Scientist: The target is a surface-adhesin E family protein from Paraburkholderia: MFRKIGLAAALLGSLAIAHASNWQLIATPNSGDIEIDLSSVSRSGSLVKIWLRRVYPNGFNDGSFAKPVSIRQVRWIIDCQRRSVAQGEIVLYDMQHEILFQTRGAPNDFEDVTPDSTGEAIADRLCKQ

The starting nanobody, numbered sequentially along its chain, is: QVQLVESGGGLVQAGGSLRLSCAASGSISSYHRAGWYRQAPGKQRELVAAILSDGTIGYADSVKGRFTISRDNAKNTVYLQMNSLKPGDTAVYYCNLIQFGLVDFESYWGQGTQVTVSS

Structure prediction before any mutation:
């Protein structure tokens, strides 16, 4: 008499490792800090992608949005070979950290990095990896 | 720096139509968002319609089906076609352009044009 051992197939749900952000201060202009998320770096060929944000601790309000902007977050696409940057996704948050505005940006419209700029400092740091 | 001038406002009876124009002093093709806002007396300025550089269009619920935003990059002009106008559409209408830079954004406003809808 054969014992049937019923293997209950445990569905090994992959635990998605929660992606902790790693925001690093790059510049402190008078109107708000500029930070990059080092945990968000993605590399493909000569391209490096990273999240950048500008933090407005008192809110920025020129009437363009329904509420003051606390954070402008943008997906930078750096072409390390050409030394140029395009903007992917752009997200604006209010003072309650809710989305005010979101757009895809212009991910194919590269601008040359200006010498002695924040953009050059970021490109120098990321393109030497 | 772009300068924006609205025109086409005026007095119209309810059920009528108006077409607003926003003439830019320079190219508008590089701007990420063009929009129309309105402000009635004693109320906050509200977004009425917006058109993004990728062609995405949004409207306030109160104007959906009656208003149409468009742009003509060759003429550097943004339009708002307003049909089936109601007294509640009475406001100063403002044109707005937004350009997102690498680290910040810039917003440009016109002086406004009055729209008055009589019952």
């Amino acid at each position: 008499m054969f014992r049937k051992i019923g293997l209950a197939a445990a569905l090994l749900g992959s635990l998605a490792i929660a992606h902790a952000s790693n925001w690093q201060l790059i510049a402190t202009p008078n109107s708000g800090d500029i930070e990059i998320d080092l945990s968000s770096v993605s590399r493909s060929g000569s391209l490096v992608k990273i999240w950048l944000r500008r933090v407005y601790p008192n809110g920025f309000n020129d009437g363009s949005f329904a509420k003051p902007v606390s954070i402008r977050q943008v997906r930078w696409i750096i072409d390390c070979q050409r030394r140029s940057v395009a903007q992917g996704e752009i997200v604006l948050y209010d003072m309650q950290h809710e989305i005010l505005f979101q757009t895809r940006g212009a991910p194919n419209d590269f601008e040359d990095v200006t010498p002695d700029s924040t953009g050059e400092a970021i490109a120098d740091r990321l393109c030497k990896q | 720096q772009v300068q924006l001038v609205e025109s086409g406002g005026g007095l119209v009876q309810a059920g009528g139509s108006l077409r607003l124009s926003c003439a830019a002093s320079g190219s508008i093709s590089s701007y990420h968002r063009a929009g129309w806002y309105r402000q009635a007396p004693g109320k906050q300025r509200e977004l009425v319609a917006a058109i993004l550089s990728d062609g995405t269009i949004g409207y306030a619920d109160s104007v959906k089906g009656r208003f149409t935003i468009s742009r003509d990059n060759a003429k550097n002009t943004v339009y708002l076609q307003m049909n089936s106008l109601k007294p509640g559409d009475t406001a100063v209408y403002y044109c707005n352009l937004i350009q997102f830079g690498l680290v910040d954004f810039e917003s440009y406003w016109g002086q406004g044009t009055q729209v008055t809808v009589s019952s």

Colleague: All structures and binding effects here are computed predictions, not measurements.

Scientist: What does I98F/D104S do in the binder's CDR3?

Colleague: The predicted effect is negative. Ile98 originally rests against target Phe65, while Asp104 forms a salt bridge with target Arg54 and hydrogen bonds with Tyr56 and Arg72. The variant has no reliable pose. Added bulk at 98 or lost charge at 104 could be responsible.

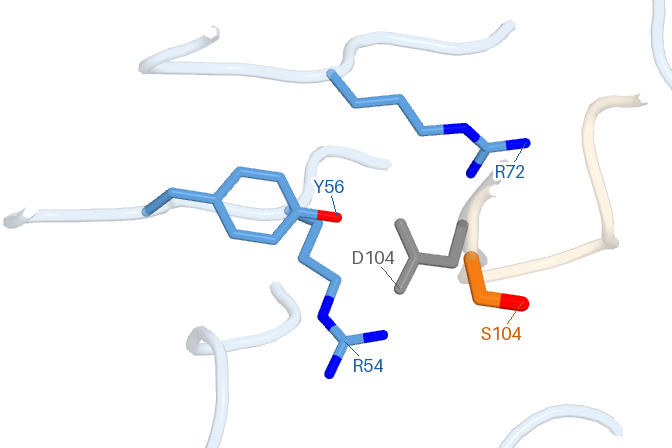
D104S near target Arg54, Tyr56 and Arg72, with the old side chain gray, the new one orange and target residues blue. These views use one predicted model apiece and draw its polar contacts as dashes; the text follows the consensus of the predictions, so the two can differ.

Scientist: And F100L/G101N, in the same loop?

Colleague: Its predicted effect is negative, with no dependable placement. In the starting design, the Phe100 ring lies against target Arg72, Ile90, Leu92 and Phe101, and the binder's Gly101 backbone bonds to Arg72. Leucine may cover that patch less well, or asparagine may restrict a turn that glycine allows.

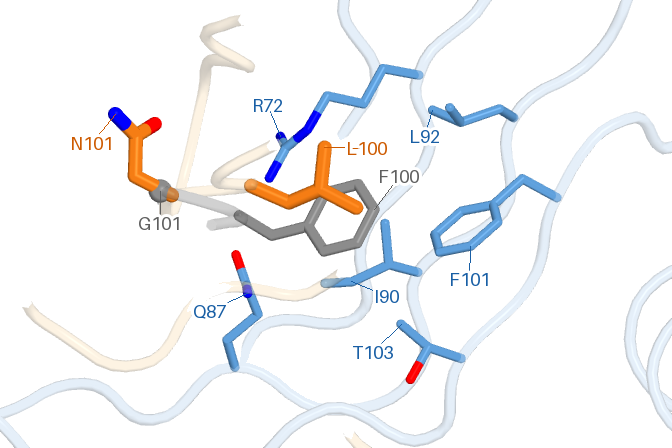
F100L/G101N with target Arg72, Gln87, Ile90, Leu92 and Phe101.

Scientist: How does F100G/D104E fare?

Colleague: The predicted effect is strongly negative, and the complex is again uncertain. Glycine removes the ring from that largely hydrophobic patch, while glutamate lengthens the acid facing target Arg54. Either could contribute.

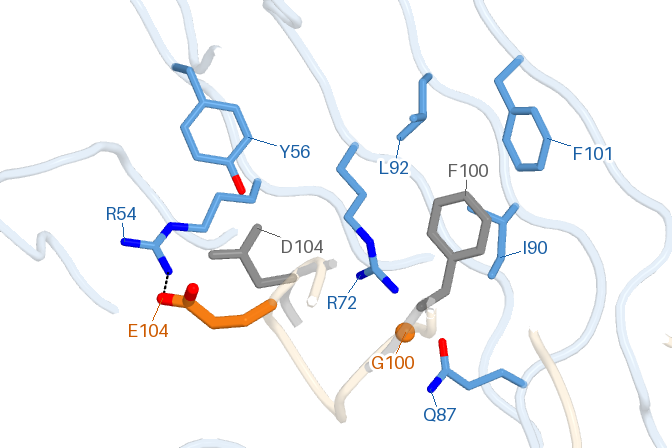
F100G/D104E with target Arg54, Tyr56, Ile90 and Phe101.

Scientist: What about D104E alone?

Colleague: That is negative in the predictions too, though less so, and yields no trustworthy pose. The charge is preserved, so in this starting loop the extra methylene may misplace the carboxylate relative to target Arg54 and Tyr56.

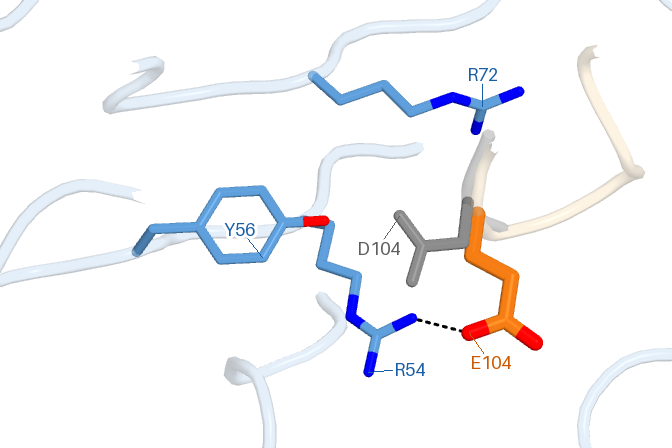
D104E with target Arg54, Tyr56 and Arg72.

Scientist: What comes of V103L/F105M, also in CDR3?

Colleague: The predicted effect is positive, and this becomes the working design. Val103 touches only target Ile34; leucine also reaches target Leu52, Trp76 and Thr118, and its backbone bonds to Arg54. Met105 keeps phenylalanine's contact with target Phe60, trading Phe65 for Val69, Arg72 and Leu92. Broader packing plausibly outweighs the loss of Asp104's bonds to Arg54 and Tyr56, though neither replacement can claim the gain alone.

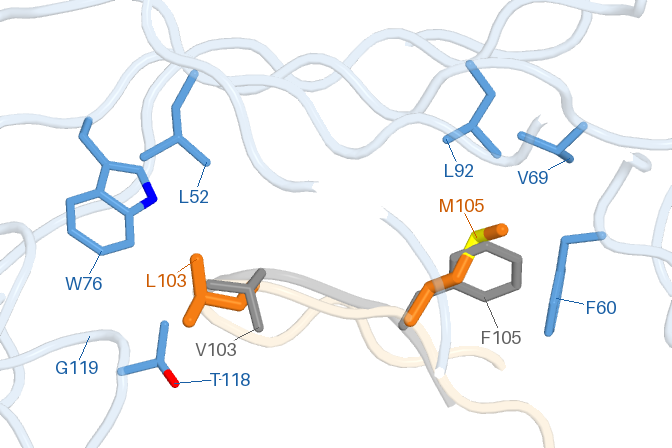
V103L/F105M with target Leu52, Phe60, Val69, Trp76, Leu92 and Thr118.

Scientist: Suppose D54T in CDR2 is paired with I98V.

Colleague: Against the working design, the predicted effect is negative. The binder's Asp54 has a salt bridge with target Arg104, whereas threonine only grazes target Thr103. Ile98 sits against target Ser64 and Phe65, but the shorter valine just brushes Ser64. Both sites lose contact, so the cause is unresolved.

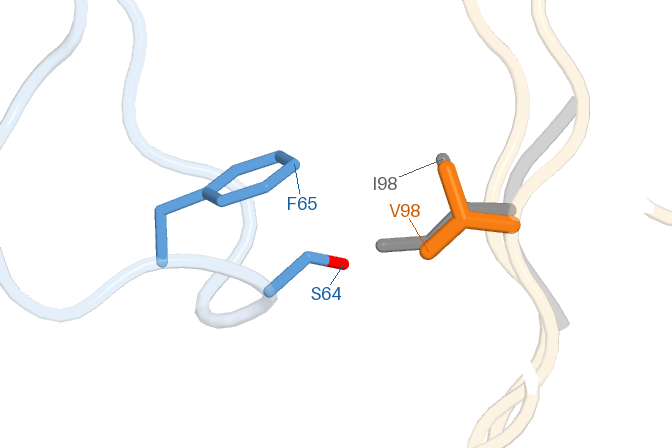
I98V with target Ser64 and Phe65.

Scientist: And D54E with S107N, near the end of CDR3?

Colleague: This pair has a negative predicted effect. Glutamate keeps the charge but loses the salt bridge, scarcely meeting target Thr103 and Arg104. Asn107 retains serine's hydrogen bonds to target Asp62 and Ser64. Elsewhere, the binder's Ile98 loses Ser64 and its Gly101 loses a backbone bond to target Gln87, suggesting a small shift in the loop.

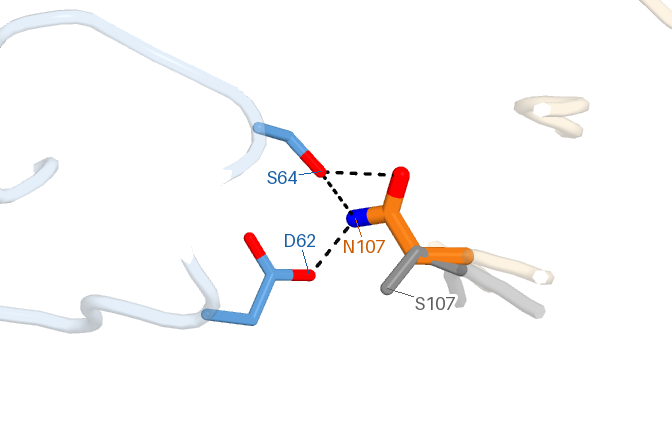
S107N with target Asp62 and Ser64.

Scientist: What happens with L102D, midway along CDR3?

Colleague: Here the predicted effect is strongly negative, leaving no credible pose. Leu102 nestles against target Trp76, Val85, Gln87 and Glu111, with a backbone bond to Trp76. Aspartate would put a charge against nonpolar side chains and near another acid, probably a costly combination.

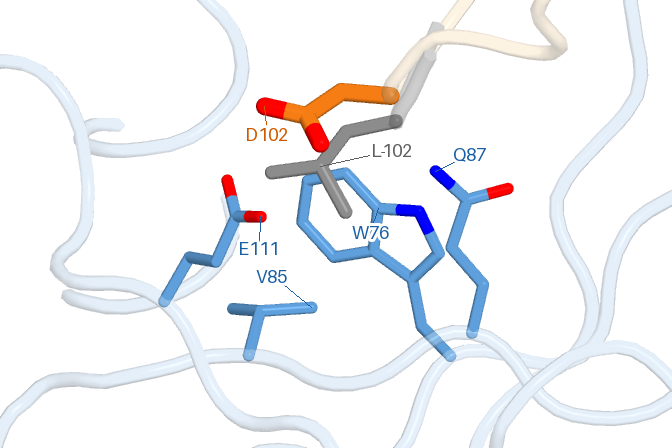
L102D with target Trp76, Val85, Gln87 and Glu111.

Scientist: And L103P, next door?

Colleague: The prediction is a large negative effect, without a settled complex. Leu103 offers both hydrophobic packing and a backbone bond to target Arg54. Proline has no amide hydrogen and constrains the chain, so it likely disturbs the shape of this stretch.

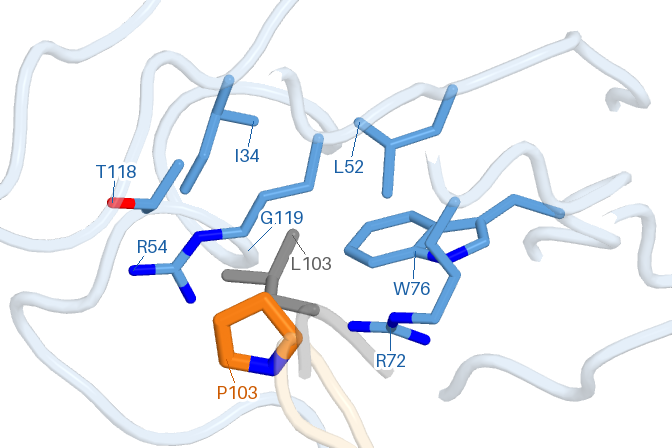
L103P with target Ile34, Leu52, Arg54, Trp76 and Thr118.

Scientist: How about H32S/D54Q, in CDR1 and CDR2?

Colleague: The predicted effect is strongly positive, so both enter the working design. His32 only skims target Ile90, and serine makes no lasting contact. Gln54 exchanges the salt bridge to target Arg104 for a hydrogen bond to the target's Gly105 backbone. The binder's Tyr31 now settles against target Ile90 and Gly105, and Asp104 against target Arg54, although Phe100 loses Arg72 and Leu92. The smaller serine may make room for Tyr31, but the two replacements cannot be separated.

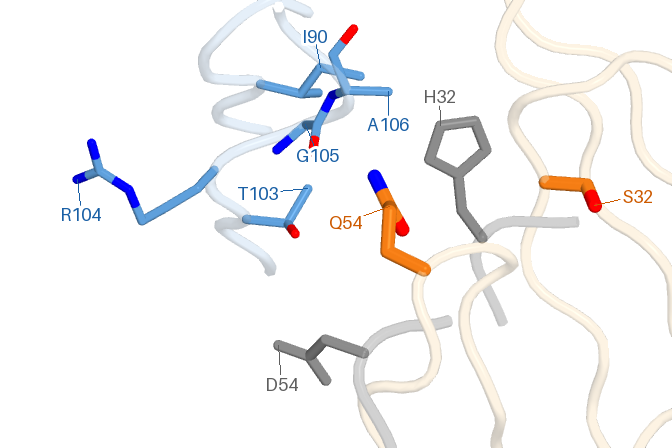
H32S/D54Q with target Ile90, Thr103, Arg104 and Gly105.

Scientist: What does N96W/G101N do to CDR3?

Colleague: It has a strongly negative predicted effect. Asn96 hardly reaches target Asp62 and Ser64, while tryptophan presses on Ser64 and hydrogen-bonds to it. Asn101 keeps glycine's backbone bond to target Arg72. However, the binder's Arg33 and Ile98 lose their Ser64 contacts, and Gln54 loses its bond to target Gly105. The large ring may displace its neighbors, though G101N also appears in an earlier setback.

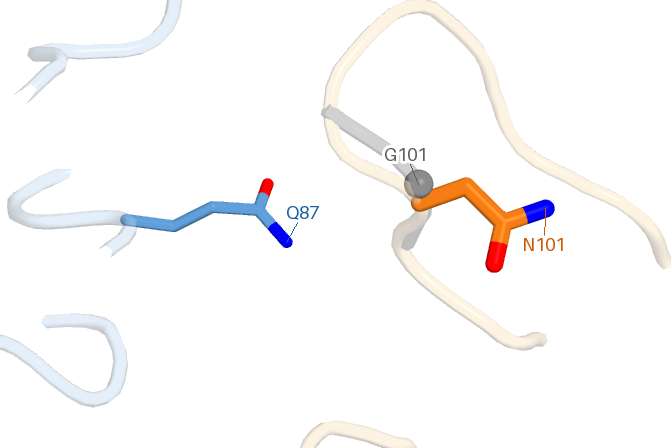
G101N with target Gln87.

Scientist: What about I98V by itself?

Colleague: The predicted effect is neutral, so isoleucine stays. Valine gives up target Ser64 but still meets Phe65, and the binder's Gly101 gains a backbone bond to target Gln87. This hints that D54T was the costly half of the earlier pair, although the working design has since changed.

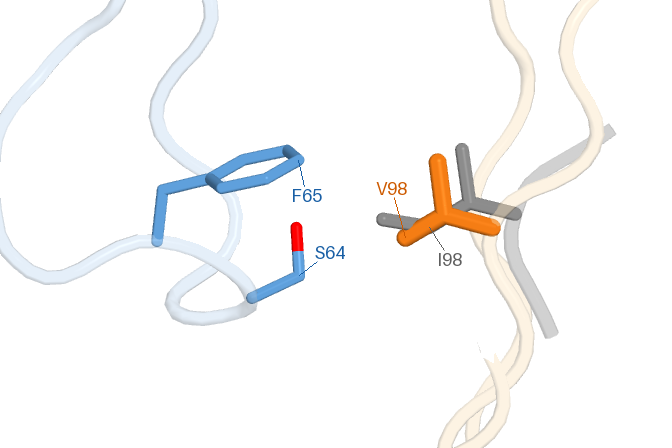
I98V with target Ser64 and Phe65.

Scientist: And R33Y in CDR1, together with I98T?

Colleague: The effect is predicted to be strongly negative, with no convincing arrangement. Arg33 bonds to the target's Ser64 backbone and leans on target Phe101, which tyrosine may be unable to reproduce. Threonine meanwhile brings a hydroxyl to the nonpolar contact with target Phe65. Either might be at fault.

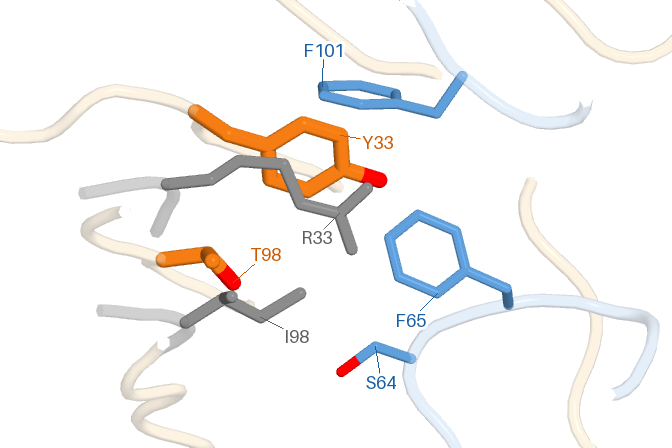
R33Y/I98T with target Ser64, Phe65 and Phe101.

Scientist: How does L103I compare?

Colleague: There is essentially no predicted change. Isoleucine keeps target Ile34 and Trp76, loses target Leu52 and Thr118, and moves its backbone bond from Arg54 to Arg72. The site apparently accepts either branching pattern.

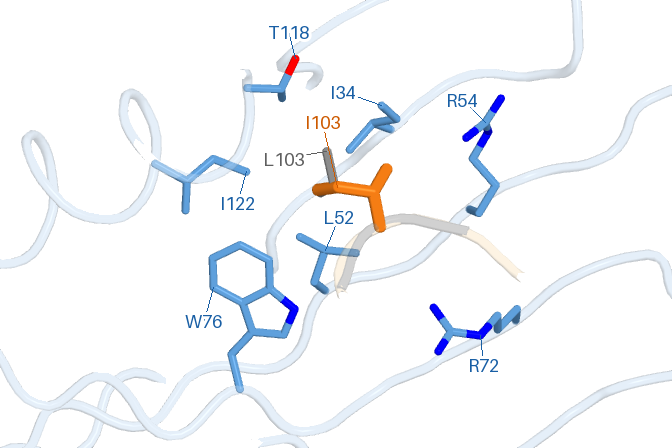
L103I with target Ile34, Leu52, Arg54, Arg72, Trp76 and Thr118.

Scientist: And a polar replacement, L103Q?

Colleague: Its predicted effect is also neutral. Glutamine lies along target Ile34, Trp76 and Thr118, without leucine's Leu52 contact or Arg54 bond. Its methylenes may supply enough packing, so this position need not be strictly hydrophobic.

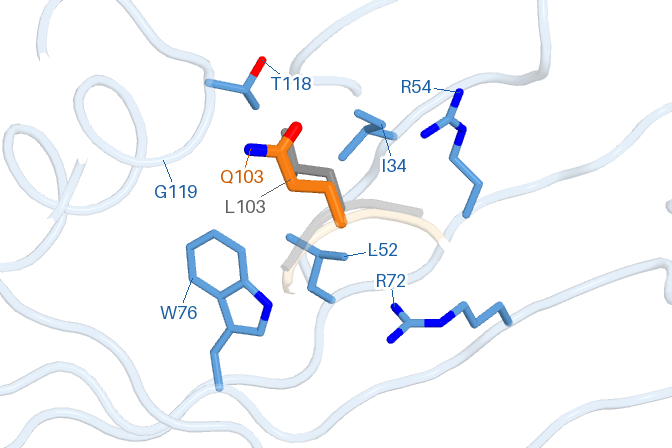
L103Q with target Ile34, Leu52, Arg54, Trp76 and Thr118.

Scientist: What about L103Y/D104E?

Colleague: The predicted effect is negligible, and the working design stands. Tyrosine keeps target Ile34, Trp76 and Thr118 and adds a hydrogen bond to the Gly119 backbone. In the working design, Asp104 again bonds to target Arg54 and Tyr56; glutamate retains only the Arg54 salt bridge. Gains and losses may cancel, or this loop may accommodate glutamate better than the starting one.

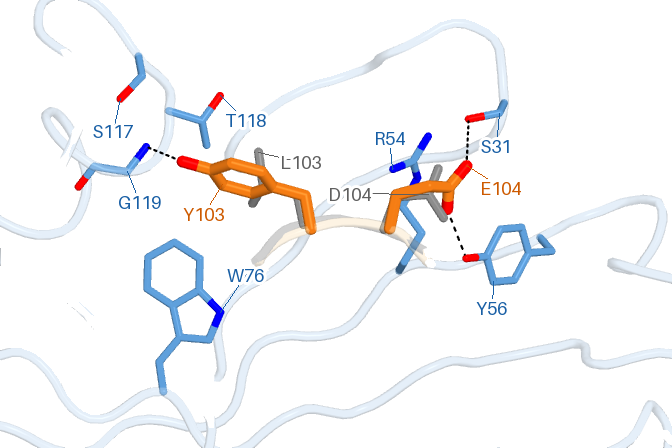
L103Y/D104E with target Arg54, Tyr56, Trp76, Thr118 and Gly119.

Scientist: What follows from L102I/S107K?

Colleague: A strongly negative effect is predicted, and the pose is unreliable. Isoleucine branches closer to the backbone and may fit poorly where Leu102 meets target Trp76 and Val85. Ser107 touches target Phe60 and hydrogen-bonds to Asp62; lysine could be too long there, despite its complementary charge. The blame cannot be divided.

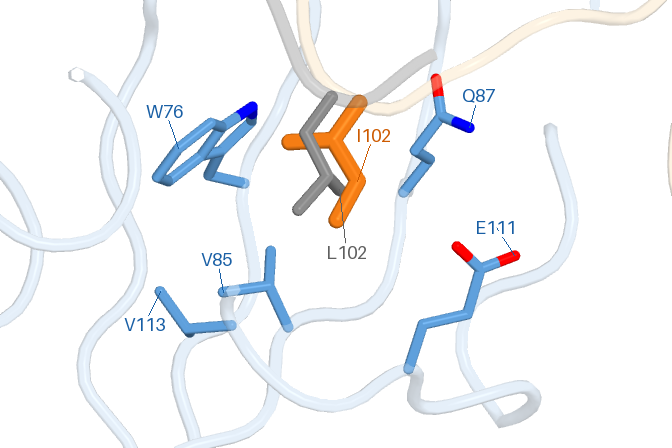
L102I with target Trp76, Val85, Gln87 and Glu111.

Scientist: And Y31L, in CDR1?

Colleague: The predicted effect is positive, and the replacement is kept. Leucine preserves tyrosine's packing against target Gln87, Ile90 and Gly105. Both residue 31 and Gln54 of the binder lose their bonds to that glycine's backbone, while the binder's Met105 gains target Tyr56. Leucine may simply fit more comfortably, but the contacts do not clearly explain the gain.

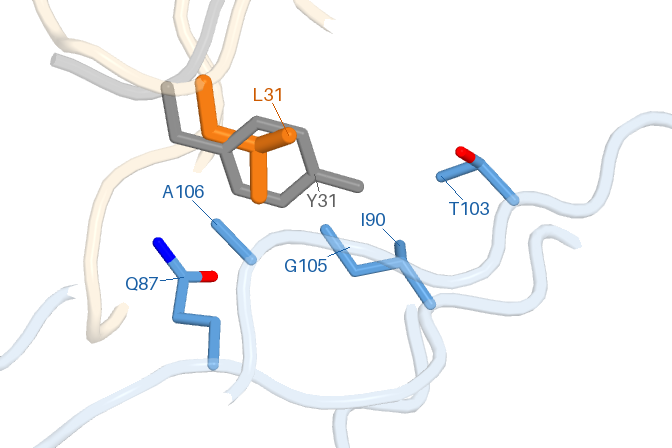
Y31L with target Gln87, Ile90 and Gly105.

Scientist: Which design is best overall?

Colleague: That last variant, carrying Y31L/H32S/D54Q/V103L/F105M. It is predicted to be far better than the start, with a confidently modelled interface. Its sequence is: QVQLVESGGGLVQAGGSLRLSCAASGSISSLSRAGWYRQAPGKQRELVAAILSQGTIGYADSVKGRFTISRDNAKNTVYLQMNSLKPGDTAVYYCNLIQFGLLDMESYWGQGTQVTVSS

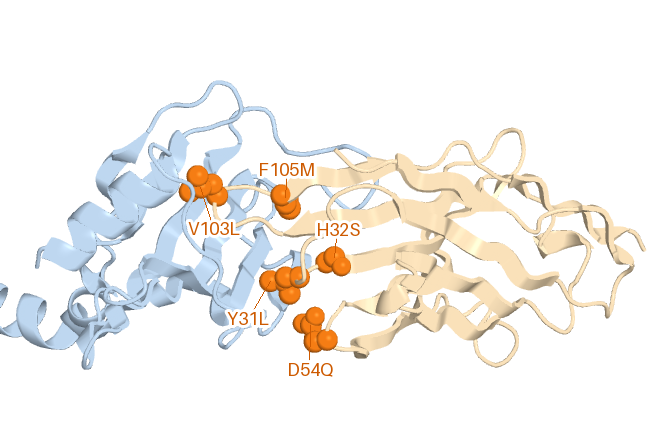
The final complex, with the target pale blue, the binder pale orange and side chains that differ from the start as orange spheres.

Scientist: So what does this target want from a binder?

Colleague: The predictions favor a CDR3 that combines nonpolar packing with backbone hydrogen bonds. The best design places Phe100 against target Ile90 and Phe101, Leu102 against Trp76 and Val85, and flexible Met105 among Tyr56, Phe60, Phe65 and Leu92, with glycine retained at binder position 101. Position 103 accepts leucine, isoleucine or glutamine beside target Ile34 and Trp76, and position 98 takes isoleucine or valine against Phe65. Aspartate is the safest choice at 104, facing target Arg54 and Tyr56.

Around that core, the binder's Arg33, Ser107 and framework residues Tyr37 and Trp109 hydrogen-bond to the target loop holding Asp62 and Ser64. The predictions also favor leucine at 31 against target Ile90, and small Ser32 together with neutral Gln54, which ends up bonded to target Thr103.

They argue most clearly against aspartate at 102 and proline at 103. Removing the ring at 100, replacing Gly101 or Arg33, and adding bulk at 96, 98 or 107 also look unfavorable, though that evidence comes only from paired replacements.